Nanobody design against yeast YDL144C

The starting design is a 121-residue nanobody (VHH) that finds no well-defined seat on its target, the uncharacterized Saccharomyces cerevisiae protein YDL144C. Every structure and binding effect described here is predicted by computation, not measured.

Starting nanobody: EVQLVESGGGLVKPGGSLRLSCAASGRPFSSYAAAWFRQAPGKEREFVSAISSGGSTTYADSVKGRFTISRDNAKNSLYLQMNSLRAEDTAVYYCAAKYSLTYHYGQYDYWGQGTLVTVSS

Target: MSRILVIGAGGVGVITALSLWLKKESDVSLVVRSDYDRVLKHGYTIESCDYGRLEGWRPHHIYSSVEDAASAADNQGYNYIVVTTKNIIDGPVNSRVSNIIRPVLEKNKELHGPQLTTHILLVQNGIDIEKEIWAEFPREQYRYTVLSGIQLIGSTKIGSGHISQVGQDHLSCGAFDPQDAAAIQAANDFVRMYSNEGQNFVEFDPRVRYSRWKKLLYNAAINTSTALVGLDVPRCLEFGVNKKSTEIEVFHPAMREIIAIAASEGIIIEEEFITMFTEITRKKVFKPSMCVDCEKGQLMELEVILGNPIRIAKRNGVATPTLSILYNLLVLVQAKLKERKGLLKFDEKTATLVDE

Residues are numbered sequentially along each chain, not by an antibody scheme. Each round mutates the parent sequence, meaning the best binder so far.

Round 1. Relative to the starting design, Ala33Tyr in CDR1 with Leu101Thr and Tyr105Trp in CDR3 makes the predicted interaction neither stronger nor weaker. Two side chains gain aromatic bulk and one becomes small and polar, but the binder still has no reliable placement. The starting design remains the parent sequence.

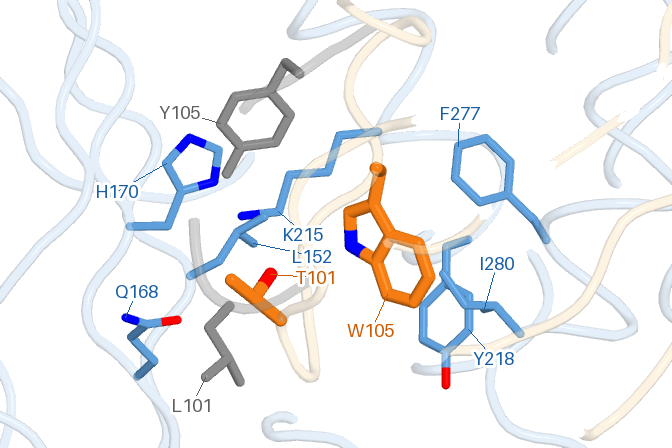
Tyr105Trp and Leu101Thr are overlaid near target Leu152, Tyr218 and Phe277, with old side chains gray, new ones orange and target residues blue. Throughout, dashed lines are the polar contacts of just the one model drawn; the text goes by what most predictions agree on, which may be fewer bonds.

Round 2. Engineered into the parent sequence, Ser56Arg in CDR2 and Tyr108Trp in CDR3 leave predicted binding as poor as before. An added positive charge and a larger ring do not settle the binder on any site, and neither mutation is kept.

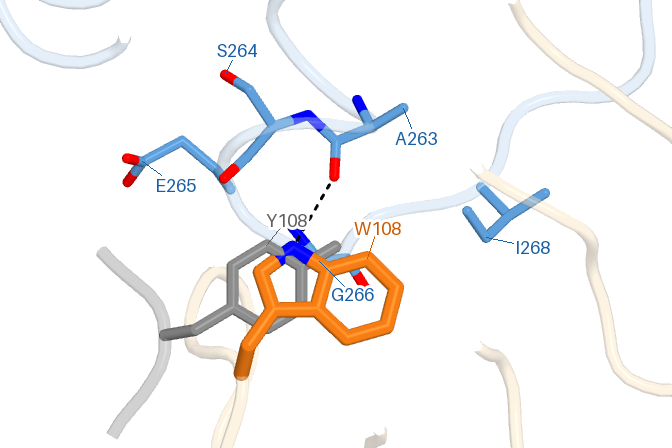
Tyr108Trp is shown with target Ala263, Ser264, Glu265, Gly266 and Ile268.

Round 3. For this binder, Arg27Phe in CDR1 is predicted to be binding-neutral. Trading a charged side chain for a hydrophobic ring leaves the placement uncertain, so there are no contacts to compare. The parent sequence is unchanged.

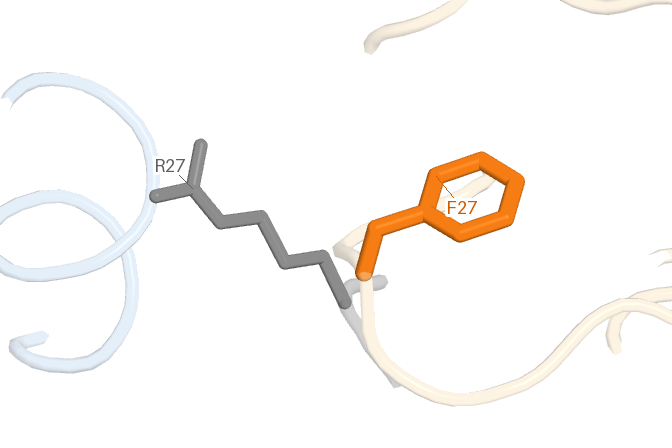
Arg27Phe is shown as an overlay, with no target residue close enough to draw.

Round 4. Relative to the parent sequence, the CDR3 mutations Leu101Lys, His104Arg and Tyr105Trp make the predicted interaction stronger. The binder now takes a definite position. Its Arg104 forms a salt bridge with target Asp177, its Trp105 lies against target Lys131 and Trp134, and its Lys101 grazes target Pro178. Arginine holds a positive charge more dependably than histidine, and a broad indole suits a surface made of an aromatic ring and a lysine's hydrocarbon stem. Trp105 did not suffice with different partners in round 1, so the gain belongs to the combination. All three mutations are carried forward.

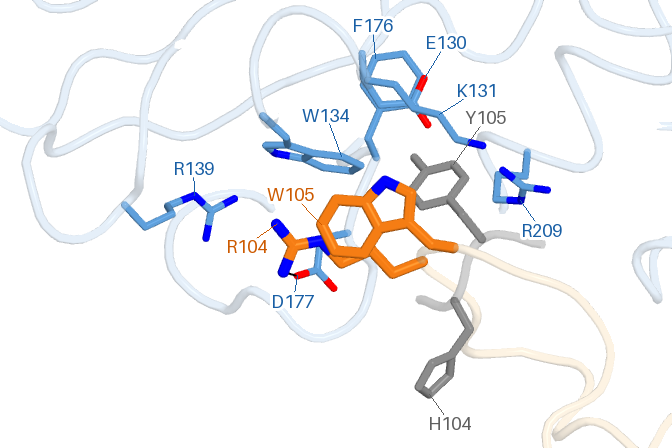
Tyr105Trp and His104Arg are shown with target Lys131, Trp134, Asp177 and Arg209.

Round 5. Introduced into CDR3, Lys98Arg, Lys101Gly and Arg104His greatly loosen predicted binding. In the parent sequence, Lys98 rests on target Gly266, close to the like charge of target Arg209, while Lys101 and Arg104 reach target Pro178 and Asp177. The mutant has no settled position. Losing the salt bridge and making the loop more flexible with glycine are plausible causes, though they cannot be separated from the change at 98. The set is dropped.

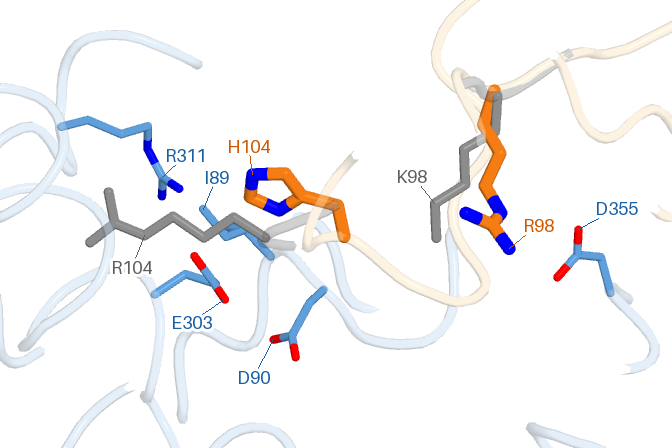
Arg104His and Lys98Arg are overlaid near target Asp90, Glu303 and Arg311.

Round 6. For this binder, Tyr103Arg and Tyr108Leu in CDR3 are predicted to hinder binding severely. The parent's Tyr103 leans on target Arg209, and its Tyr108 covers target Ser264 and Gly266 while hydrogen bonding to the backbone of Ala263 and Gly266. With both replaced, the binder loses its defined placement. Arginine would bring a positive charge beside the target's arginine, and leucine cannot make side-chain hydrogen bonds, so either could be responsible. Both tyrosines stay.

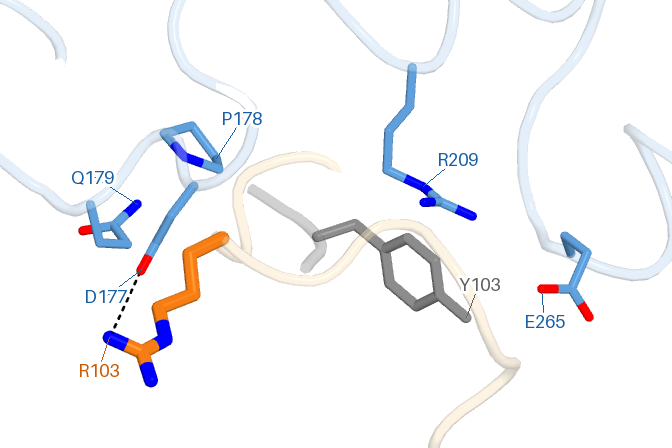
Tyr103Arg is shown with target Asp177, Pro178, Gln179 and Arg209.

Round 7. Relative to the parent sequence, Lys101Leu, Tyr103Phe and Arg104Ser make the modelled interaction much weaker. This stretch of CDR3, which meets target Pro178, Arg209 and Asp177, gives up two positive charges and the tyrosine hydroxyl, and no dependable complex remains. Serine cannot form the salt bridge, and a greasier loop may be a poor match for this charged patch. Nothing is retained.

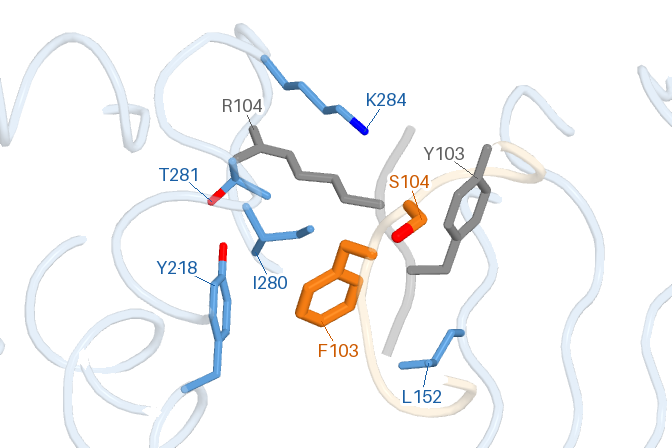
Tyr103Phe and Arg104Ser are overlaid near target Leu152, Tyr218 and Ile280.

Round 8. Engineered into the parent sequence, Tyr103Gln and Trp105Met roughly preserve predicted binding. Binder Gln103 keeps the contact with target Arg209, adds a backbone hydrogen bond to it and reaches target Arg207. Binder Met105 covers target Lys131 and Trp134 as the tryptophan does, suggesting that a long, flexible hydrophobic side chain can serve here. Nearby, binder Gly106 and Gln107 gain main-chain hydrogen bonds to target Gly266 and Glu265, while binder Tyr108 slips off target Ser264. With no net advantage, the parent sequence stands.

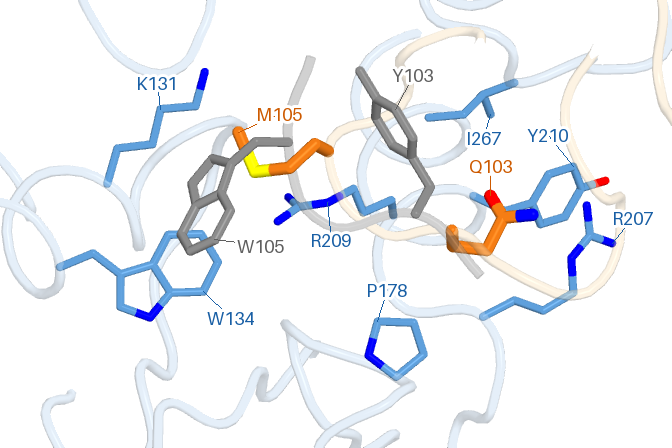
Tyr103Gln and Trp105Met are shown with target Lys131, Trp134, Arg207 and Arg209.

Round 9. For this binder, Lys101Leu, Arg104His and Gln107His are expected to hinder binding greatly. The parent's Gln107 touches and hydrogen bonds to target Asn316, and its Arg104 pairs with target Asp177, whereas the mutant cannot be placed reliably. As in rounds 5 and 7, Lys101 and Arg104 are removed together, which suggests that at least one matters at this stage without showing which. The mutations are discarded.

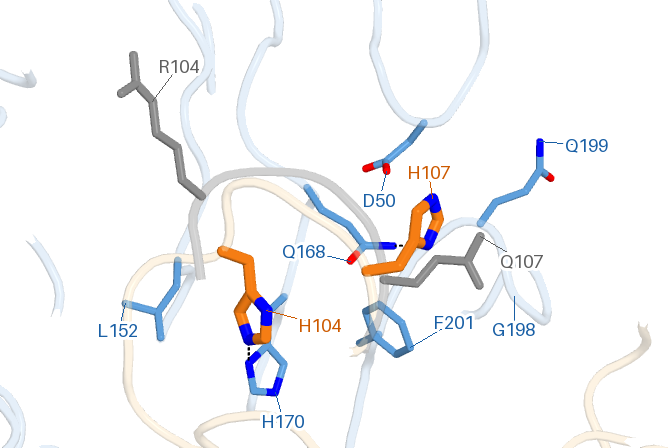
Arg104His and Gln107His are overlaid near target Gln168, His170 and Phe201.

Round 10. Relative to the parent sequence, Arg27Phe and Pro28Thr in CDR1 make the predicted interaction much stronger. Neither position has a lasting contact with the target before or after, so direct contacts do not explain the gain. The new contacts are in CDR3, where Tyr103 meets target Tyr210, Arg104 meets target Pro178 and Trp105 meets target Arg209. An indirect effect on loop shape is possible, since replacing proline frees the backbone. Arg27Phe alone made no difference in round 3, but that binder had no defined site, so the credit cannot be divided. Both mutations join the parent sequence.

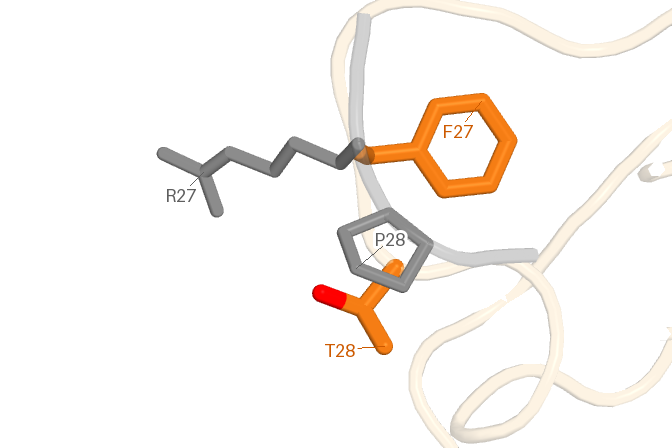
Arg27Phe and Pro28Thr are shown, with no target residue close enough to draw.

Round 11. Built into CDR3, Ser100Pro, Gly106His and Tyr108Trp slightly tighten predicted binding. Binder Gly106 only brushes target Arg209 and Glu265, whereas His106 hydrogen bonds to target Asp128 and Glu265 and lies against Ile312 and Arg315, apparently filling space that glycine leaves empty. Binder Trp108 covers target Ser264 to Gly266 as the tyrosine does, but hydrogen bonds to the backbone of Ser264 instead of Ala263 and Gyl266's. Binder Pro100 gives up serine's faint contact with target Arg207. Elsewhere, binder Tyr103 gains a hydrogen bond to target Glu130, but binder Lys98 leaves target Gly266 and comes near the positive Arg209, a trade that may limit the gain. All three mutations are kept.

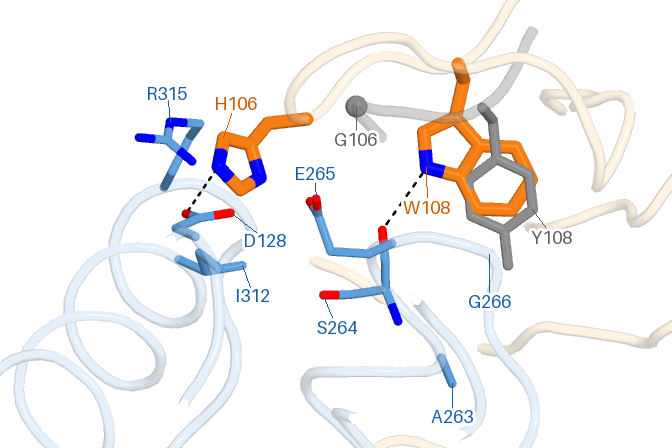
Tyr108Trp and Gly106His are shown with target Asp128, Ser264, Glu265, Ile312 and Arg315.

Round 12. For this binder, Thr58Val in CDR2 and Arg104Lys in CDR3 help predicted binding. Binder Thr58 sits on target Ile259 and Ala263, and Val58 keeps both contacts and adds target Ile268. Valine has nearly threonine's shape, with a methyl in place of the hydroxyl, which probably suits this nonpolar patch better. By now binder Arg104 has no salt bridge and only skims target Arg209, as does the lysine replacing it. Both mutations are carried forward.

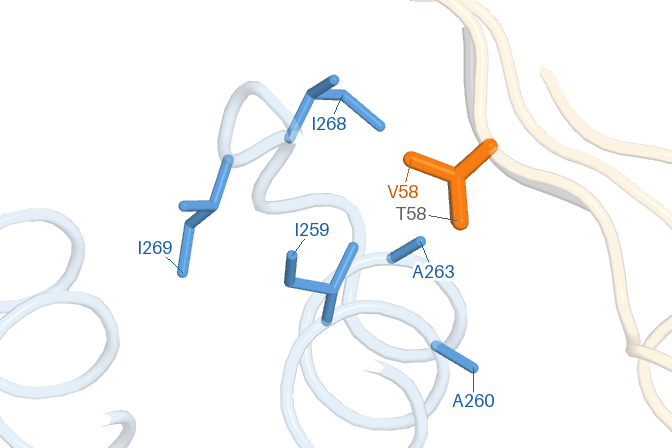
Thr58Val is shown with target Ile259, Ala263 and Ile268.

Round 13. Relative to the parent sequence, Val58Glu and Trp105Tyr make the computed interaction far weaker, and the binder no longer holds a clear position. Glutamate would press a charge onto target Ile259, Ala263 and Ile268, where valine sits. Tyrosine offers less surface than Trp105, which spans target Glu130, Lys131 and Trp134 and hydrogen bonds to Glu130. Either change could account for the loss, and neither is kept.

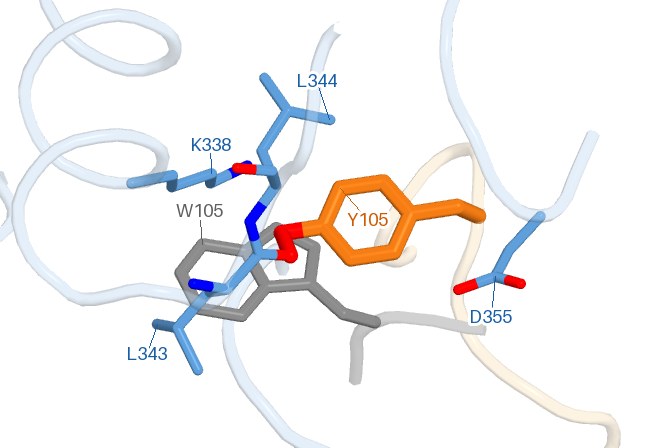
Trp105Tyr is overlaid near target Lys338, Leu343 and Leu344.

Round 14. Engineered into CDR3, the Tyr99Asn mutation preserves predicted binding. Neither side chain makes a persistent contact with the target, which fits the tolerance for a much smaller residue. A few neighbouring contacts lapse, including that of binder Tyr103 with target Trp134, at no evident cost. The parent sequence keeps Tyr99.

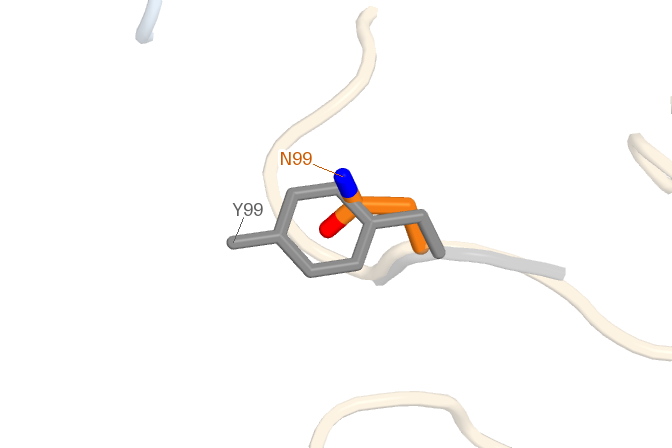
Tyr99Asn is shown, with no target residue close enough to draw.

Round 15. For this binder, the reversion Lys104Arg is modelled as binding-neutral. Both long, positive side chains only graze target Arg209. Because undoing this half of round 12 changes little, that round's gain most likely comes from Thr58Val. Lys104 stays.

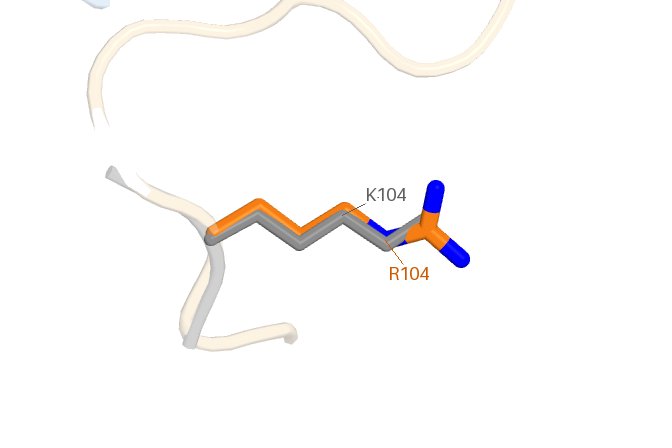
Lys104Arg is shown, with no target residue close enough to draw.

Round 16. Relative to the parent sequence, Ala33Val, Ser56Arg and His106Tyr, one in each CDR, make the predicted interaction stronger. Binder Ala33 scarcely reaches target Gly266, while the larger Val33 rests on both Gly266 and Ile268, extending the nonpolar contact. Binder Ser56 only brushes target Ile268 and Glu270, whereas Arg56 has the length and charge for a salt bridge with Glu270. Binder Tyr106 stays against target Ile312 and Arg315 and keeps the backbone hydrogen bond to Glu265, but exchanges histidine's hydrogen bonds to target Asp128, Glu265 and Arg315 for one to Lys131. No mutation is isolated here, and Ser56Arg did not rescue the unplaced binder in round 2. All three enter the parent sequence.

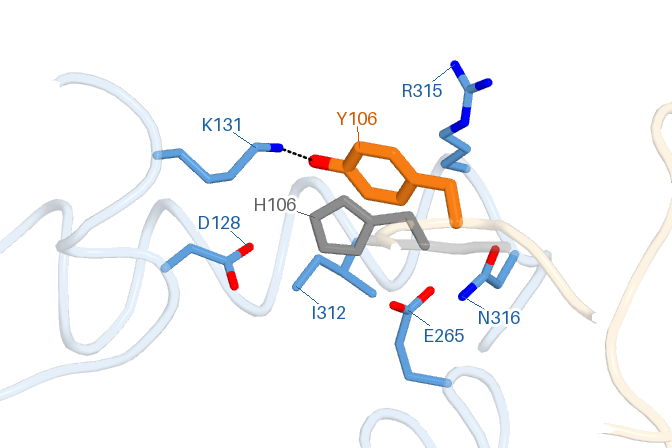
His106Tyr is shown with target Asp128, Lys131, Glu265, Ile312 and Arg315.

Round 17. Added to the parent sequence, Ser31Asp in CDR1, Ala60Val in the framework and Tyr99Asn in CDR3 leave predicted binding about the same. Binder positions 31 and 60 make no sustained contact in either form, and Asn99 loses only a glancing touch on target Gln179. Binder Trp105 and Tyr106 gain hydrogen bonds to target Glu130 and Asp128, while binder Phe47 loses a main-chain bond to target Gly317. The mutations are not adopted.

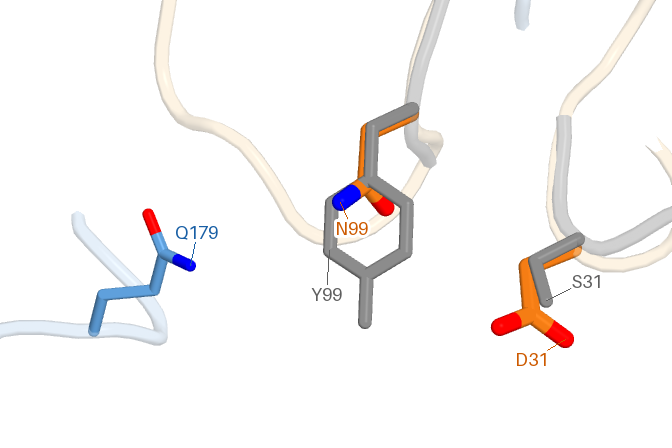
Tyr99Asn and Ser31Asp are shown with target Gln179.

Round 18. For this binder, Tyr103Val in CDR3 is predicted to hinder binding severely. Binder Tyr103 nestles among target Glu130, Trp134, Phe176, Asp177, Pro178 and Arg209, hydrogen bonding to the first two. Valine reaches only Trp134 and Asp177 and makes neither bond. The neighbours also shift, with binder Lys104 losing its backbone hydrogen bond to target Arg209 and binder Trp105 leaving target Lys131. Since glutamine was tolerated alongside Met105 in an earlier parent sequence, the position may need reach and an uncharged polar tip more than a ring as such. Tyr103 is retained.

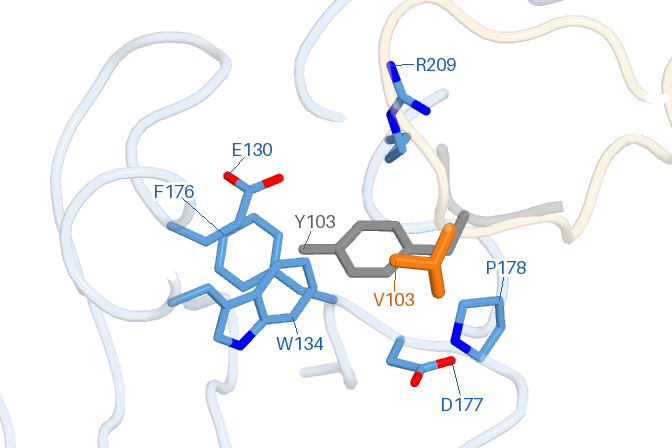
Tyr103Val is shown with target Glu130, Trp134, Phe176, Asp177, Pro178 and Arg209.

The best design overall is the one from round 16, which has a well-defined interface and is predicted to bind far better than the start. It carries Arg27Phe, Pro28Thr, Ala33Val, Ser56Arg, Thr58Val, Ser100Pro, Leu101Lys, His104Lys, Tyr105Trp, Gly106Tyr and Tyr108Trp.

Final nanobody: EVQLVESGGGLVKPGGSLRLSCAASGFTFSSYVAAWFRQAPGKEREFVSAISSGGRTVYADSVKGRFTISRDNAKNSLYLQMNSLRAEDTAVYYCAAKYPKTYKWYQWDYWGQGTLVTVSS

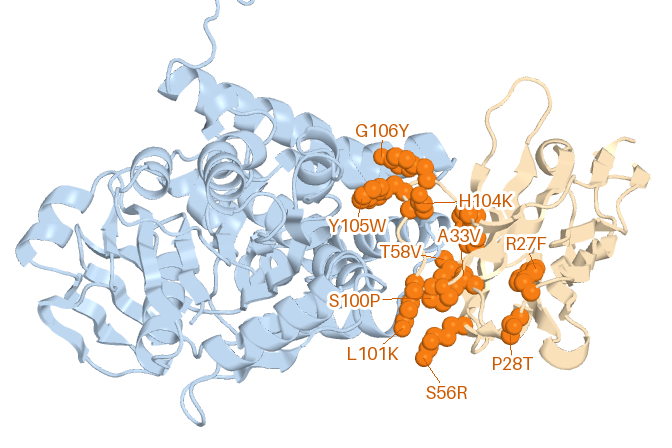
The whole final complex is shown with the target pale blue, the binder pale orange and the side chains that differ from the start as orange spheres.

Against this target, the predictions favor a CDR3 whose large side chains both cover surface and form hydrogen bonds. Binder Tyr103, between target Trp134, Pro178 and Arg209, has the clearest individual support. Position 105 suits a large hydrophobic residue over target Lys131 and Trp134, position 106 a polar aromatic against target Ile312 and Arg315, and position 108 an aromatic that can bond to the target backbone around Ser264. Positive residues at 101 and 104 are favored as a pair, with lysine or arginine serving at 104.

Beyond CDR3, the predictions favor compact nonpolar residues around target Ile268, chiefly binder Val58 and less certainly Val33, and an arginine at 56 facing target Glu270. Framework Phe47, never mutated, adds contact with target Ala263, Ser264 and Val318. Binder Phe27 and Thr28 are favored together despite lying off the interface, while the changes tried at 31, 60 and 99 matter little. The predictions argue against a short, branched residue at 103 and, on evidence from combined mutations only, against removing both positive charges at 101 and 104, pairing Arg103 with Leu108, or pairing Glu58 with Tyr105.